Q: The target is 5-carboxymethyl-2-hydroxymuconate isomerase from Roseobacteraceae.

Target sequence: MPHVVIEYAEAHLGEPAITALMQAAYEVCATSGVMQPEDVKVRAIPLRHLLLQGGAESFVHITLSLLAGRTPEQKEGHAIALRTRLTADFPDIDALSIDIRDMDPAAYKNAFGSGERGDRVLV

Starting nanobody, numbered sequentially along the chain: QVQLVESGGGLVQPGGSLRLSCAASGFSLRNAELYWVRQAPGKGPEWLSHMYLFGDRTKYTDSVKGRFTISRDNAKNTLYLQMNSLKPDDTAVYYCVALDYGQGPKLYWGQGTQVTVSS

A: Every structure and every effect on binding here is computed rather than measured.

Q: The first round is Y101->A, in the nanobody's CDR3, where the tyrosine rests against the target's T31 and S32. Is this variant predicted to be the better binder?

A: No, it is predicted to be far worse, and the starting design remains the running best. No reliable complex emerges. Alanine probably leaves bare the patch that the ring covers.

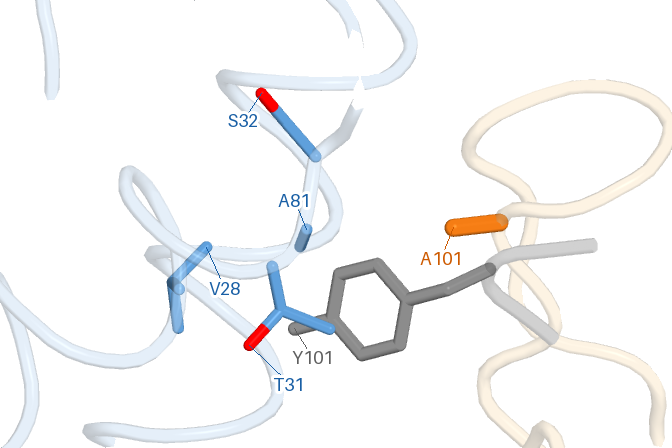
Y101->A overlaid on the earlier pose near target V28, T31, S32 and A81, with the old side chain gray, the new one orange and target residues blue. Each close-up shows one of several predicted models, with close polar atoms joined by dashes; some don't hold up in repeat predictions, and the text doesn't count them.

Q: Next is E33->Y in CDR1. The glutamate touches the target's R85 and forms a salt bridge with it. Any predicted binding benefit?

A: None. It is a large liability in the prediction, and the nanobody's placement becomes uncertain. Tyrosine removes the negative charge and adds bulk beside the arginine, and either change could be responsible.

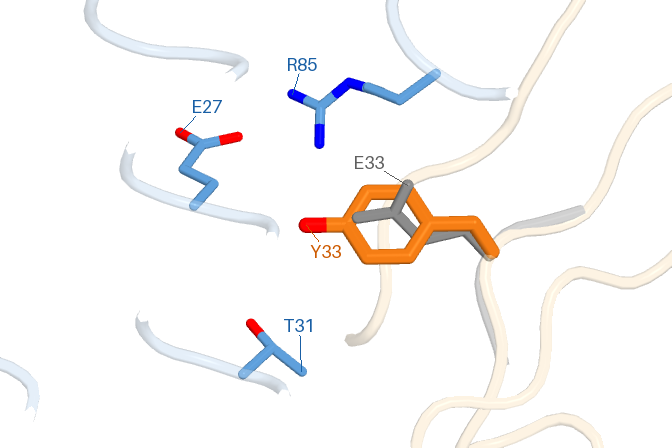
E33->Y overlaid on the earlier pose, with target E27, T31 and R85.

Q: Now Y101->F comes with G102->S, both in CDR3. The tyrosine meets target T31 and S32, while the glycine has no lasting contact. Should this pair be avoided?

A: No, it boosts predicted binding and becomes the running best. F101 keeps both contacts and also reaches the target's V28, while S102 makes no consistent contact. A ring without a hydroxyl may suit the greasy valine, or serine may steady the loop. Neither mutation can be credited alone.

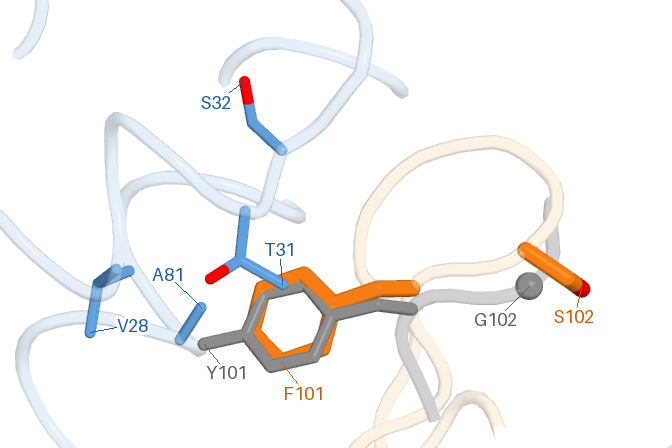
Y101->F and G102->S, with target V28, T31, S32 and A81.

Q: The CDR3 proline lies against target S32, G77, H78 and A81. P105->L: keep or toss, going by predicted binding?

A: Toss; modelled binding worsens sharply. Leucine touches the same residues, so the contacts don't explain the drop. Proline's rigid ring may hold the loop in a shape that fits.

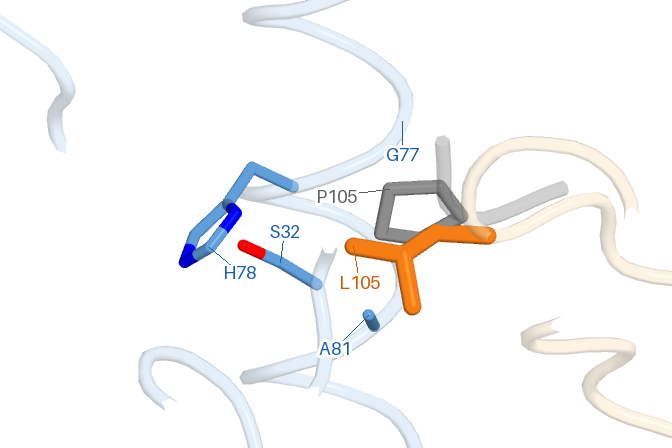
P105->L, with target S32, G77, H78 and A81.

Q: E33->D shortens the CDR1 side chain that forms the salt bridge to target R85. Is it expected to enhance or reduce affinity?

A: It is expected to enhance it, and this variant is the new running best. D33 has no stable target contact, so the bridge is gone. The binder's F54 gains contact with target Y26 and A30. Meanwhile the binder's H50 loses its hydrogen bond to target D89, and its K59 gives up close packing and a backbone hydrogen bond there, moving near the like-charged target R85. Perhaps a shorter residue lets CDR2 settle differently, with gains that outweigh the losses. That would also fit the poor result with bulky tyrosine.

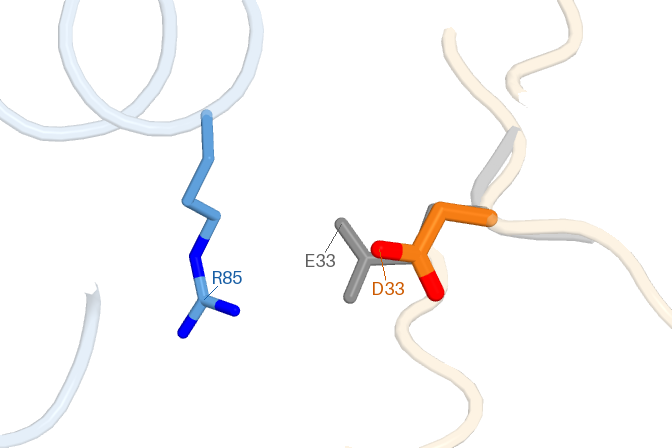
E33->D, with target R85.

Q: The next round pairs Y52->A in CDR2 with F101->I in CDR3. The tyrosine contacts target R85 and D89, hydrogen bonding to the latter, and the phenylalanine covers target T31 and S32. Is this predicted to be the better binder?

A: No, it is predicted to be much worse, with no dependable binding arrangement. Losing both aromatic rings and a hydrogen bond probably weakens separate anchors, though their shares of the damage are unknown.

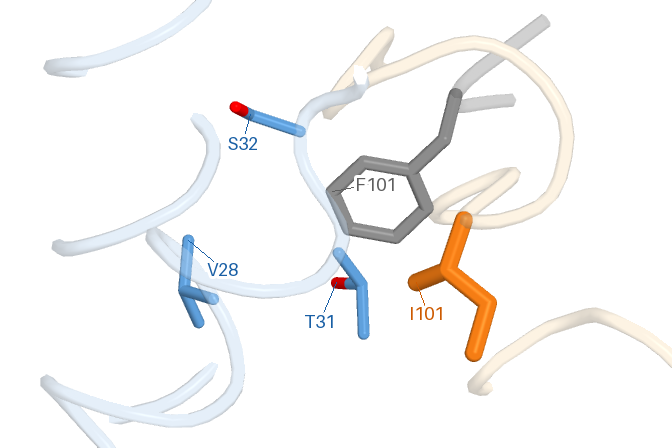
F101->I, with target V28, T31 and S32.

Q: L53->S changes a CDR2 leucine that leans on the target's T31. Does the prediction show any binding benefit?

A: None. It is a predicted liability. Serine only grazes T31, and the design falls behind even though the binder's K59 is no longer close to target R85. A small polar side chain likely cannot replace leucine's nonpolar contact with the threonine.

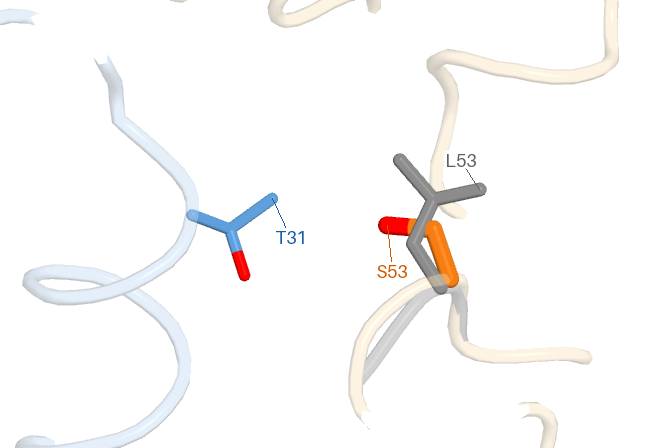
L53->S, with target T31.

Q: In CDR3, L99 sits against the target's A81. Should L99->W be avoided?

A: Yes, predicted binding drops steeply, and no convincing pose is found. The small alanine lets the nanobody come close to this helix, probably leaving too little room for tryptophan.

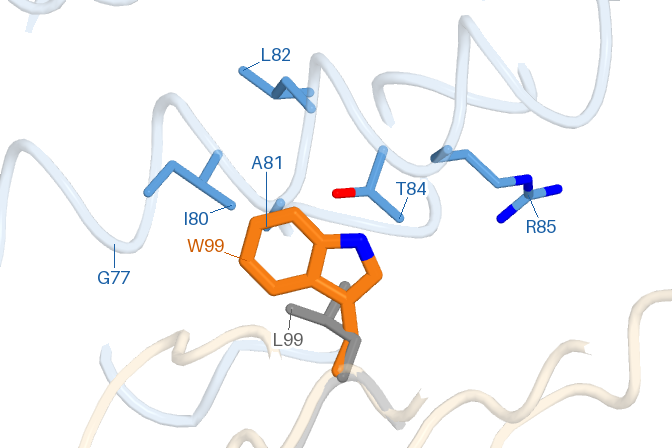
L99->W overlaid on the earlier pose, with target G77, I80, A81, L82, T84 and R85.

Q: F101->Y and L107->E are both in CDR3. The phenylalanine touches target T31 and S32, and the leucine touches target I80. Keep or toss, on predicted binding?

A: Toss; computed binding worsens. Y101 holds the same contacts, while E107 stays against I80 and adds a hydrogen bond to target T84. That bond may not repay the cost of putting a charge beside isoleucine, but the restored tyrosine hydroxyl could also contribute.

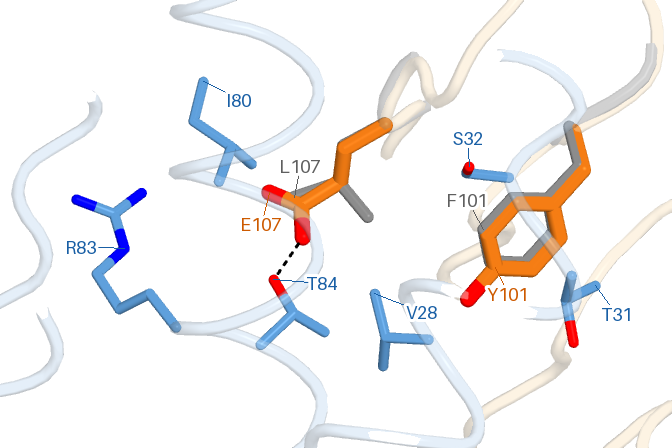
F101->Y and L107->E, with target V28, T31, S32, I80, R83 and T84.

Q: The CDR2 arginine R57 forms a salt bridge with target E27, while lying near the target's positive R85. Is R57->Y expected to raise or lower affinity?

A: It is expected to lower it greatly, and the complex is no longer modelled with confidence. The attraction to E27 seems to matter more than any repulsion from R85, and tyrosine cannot supply that charge pairing.

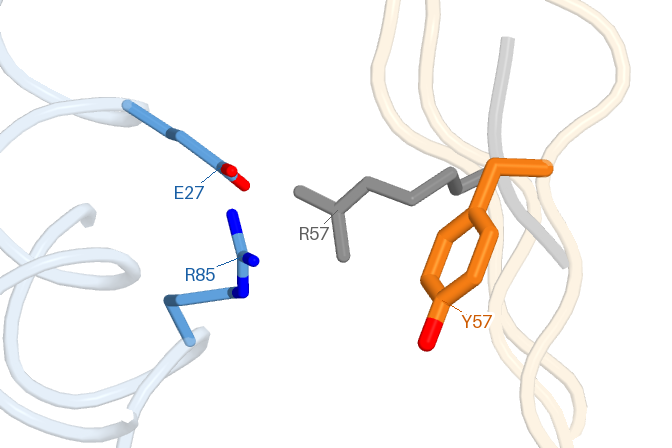
R57->Y overlaid on the earlier pose, with target E27 and R85.

Q: Now F54->I in CDR2 joins F101->Y in CDR3. F54 spans target Y26, E27 and A30, and F101 meets target T31 and S32. Is this variant predicted to bind better?

A: No, it is predicted to bind worse. I54 retains only E27, while Y101 keeps its position's contacts. The binder's Y52 gains a hydrogen bond to target R85, but its H50 leaves target A88, and its K59 loses both a salt bridge to target D89 and its closeness to R85. Isoleucine plausibly covers less of the helix than a flat ring does, although the effect cannot be separated from that of Y101.

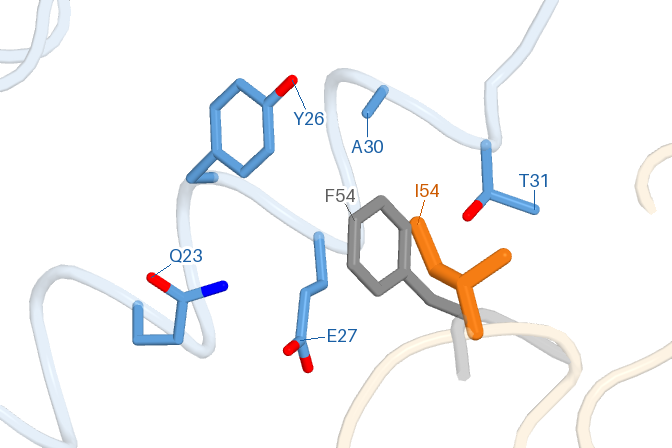
F54->I, with target Q23, Y26, E27, A30 and T31.

Q: Y35, in CDR1, lies across the target's T84 and A88. Any predicted benefit to binding from Y35->E?

A: None. It is a severe predicted liability that leaves the binding mode unresolved. The methyl groups of threonine and alanine probably suit an aromatic face far better than a carboxylate, which is costly to bury.

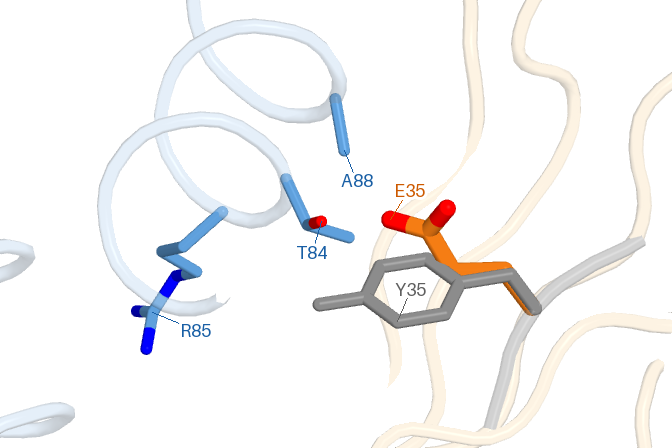
Y35->E overlaid on the earlier pose, with target T84, R85 and A88.

Q: This round combines Y52->S in CDR2 with P105->T in CDR3. The tyrosine touches target R85 and hydrogen bonds to target D89, and the proline now sits by target G77, H78 and A81. Should the combination be avoided?

A: Yes, predicted binding falls a long way, and no trustworthy complex results. Serine has a hydroxyl but is probably too short to reach D89, and threonine lacks proline's backbone constraint. Either could account for the fall.

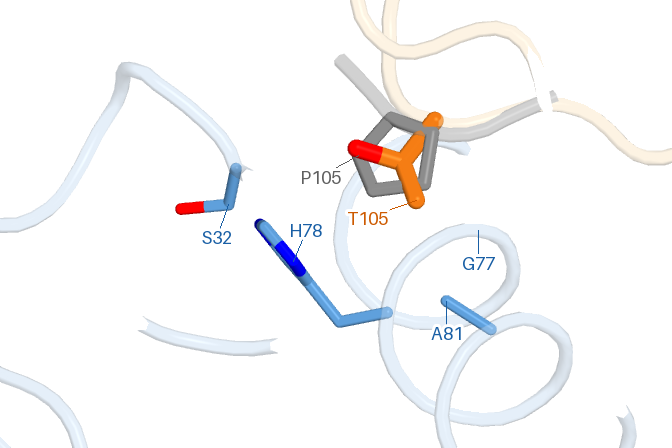
P105->T overlaid on the earlier pose, with target S32, G77, H78 and A81.

Q: L53->F puts a ring where the CDR2 leucine meets target T31. Keep or toss, as far as predicted binding goes?

A: Toss; modelled binding is far worse. Phenylalanine still touches T31, and the binder's K59 moves away from target R85, so the contacts offer no clear explanation. With serine also falling short, the position may need a nonpolar side chain of about leucine's size and shape.

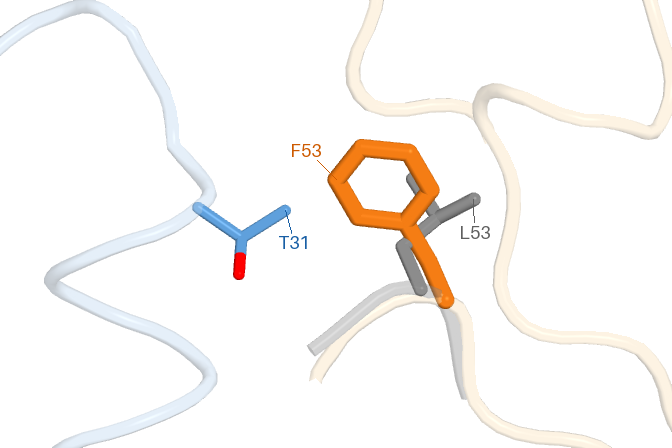
L53->F, with target T31.

Q: Y35->Q replaces the CDR1 ring over target T84 and A88 with a neutral amide. Is that expected to enhance or reduce affinity?

A: It is expected to reduce it heavily, with no settled pose. Glutamine is uncharged, so charge alone is unlikely to explain the glutamate result. Loss of the ring is the more likely shared cause.

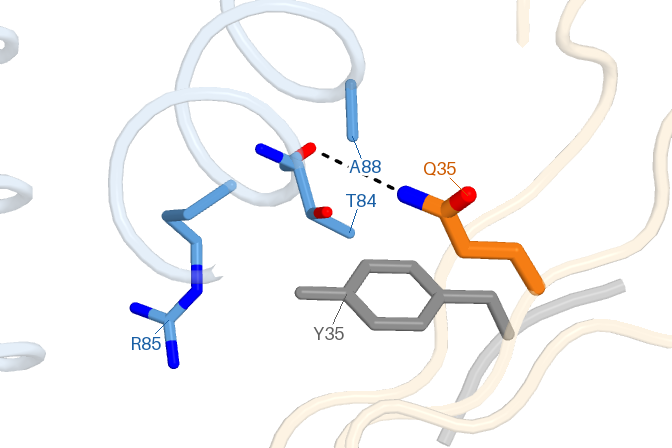
Y35->Q overlaid on the earlier pose, with target T84, R85 and A88.

Q: Next come Y35->L in CDR1 and F101->L in CDR3. The former ring contacts target T84 and A88, the latter target T31 and S32. Is the double leucine variant predicted to be the better binder?

A: No, it is predicted to be far worse, and its position on the target is uncertain. Greasiness alone appears insufficient at one or both sites. Broad, flat side chains may matter, though the pair doesn't show where.

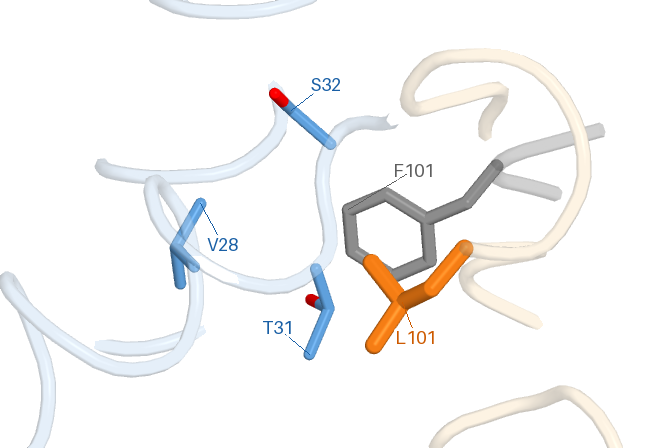
F101->L, with target V28, T31 and S32.

Q: L99->F enlarges the CDR3 residue facing target A81. Is any binding benefit predicted?

A: None. It is a major predicted liability. F99 reaches target G77 and I80 as well as A81. The binder's F101 gains target H78 and A81, and its F54 gains T31. However, the binder's P105 loses G77 and A81, and its L53 loses T31. The ring seems to displace well-fitted neighbours, consistent with the crowding suspected for tryptophan. New contacts need not mean a better fit.

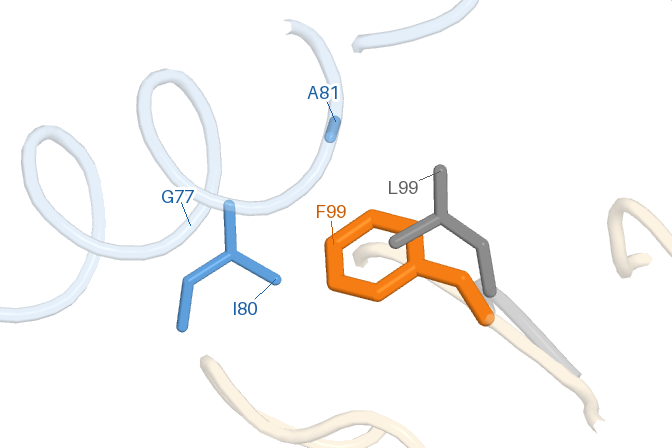
L99->F, with target G77, I80 and A81.

Q: Y35->H in CDR1 comes with L53->F in CDR2. The tyrosine covers target T84 and A88, and the leucine touches target T31. Should these be avoided?

A: Yes, predicted binding drops drastically, and no credible pose remains. Histidine's smaller, more polar ring may be a poor substitute for tyrosine. But L53->F is already very damaging alone, so this says little about histidine itself.

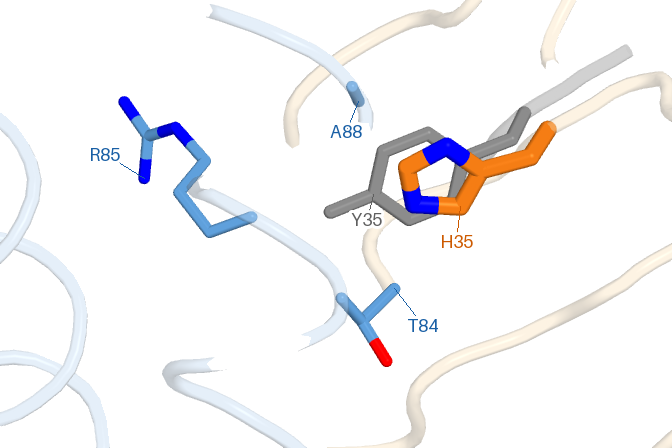
Y35->H, with target T84, R85 and A88.

Q: Which design is best overall?

A: The one carrying E33->D, Y101->F and G102->S. It is predicted to bind far better than the start, and its interface is modelled with confidence.

Final sequence: QVQLVESGGGLVQPGGSLRLSCAASGFSLRNADLYWVRQAPGKGPEWLSHMYLFGDRTKYTDSVKGRFTISRDNAKNTLYLQMNSLKPDDTAVYYCVALDFSQGPKLYWGQGTQVTVSS

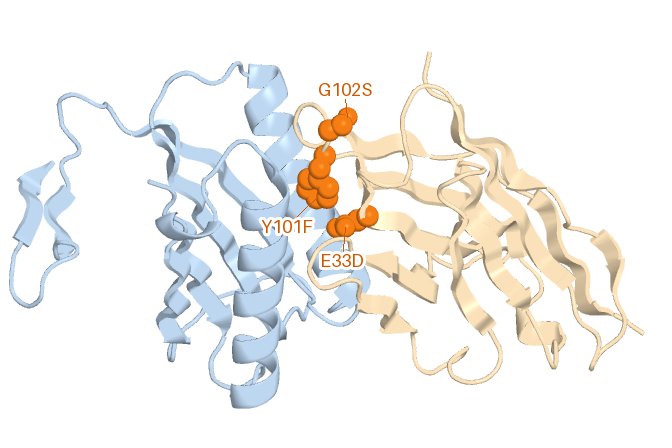
The whole final complex, with the target pale blue, the binder pale orange and the side chains that differ from the start as orange spheres.

Q: So what does this target want from a binder?

A: The predictions favor close-fitting aromatic and nonpolar side chains on its helices, supported by specific polar pairings. Along the target stretch from Y26 to S32, they favor a ring at binder position 101, with phenylalanine alongside S102 doing best, a leucine at 53 against T31, and a positive R57 opposite E27. The binder's F54 adds a flat face over Y26 and A30.

Along the target helix from G77 to D89, they favor the binder's tyrosine at 35 over T84 and A88, a rigid proline at 105, and a leucine rather than a ring at 99. The binder's Y52 hydrogen bonds to D89, and its L107 offers a nonpolar partner for I80, though these positions, like 54, change only in paired mutations. Its W47, H50 and K59 also make contact but go untested. At binder position 33, a short aspartate is favored even at the cost of a salt bridge.

The predictions argue against bulky rings at binder positions 33, 53 and 99, small or polar replacements for the contacting aromatics and L53, and giving up P105 or the charge of R57.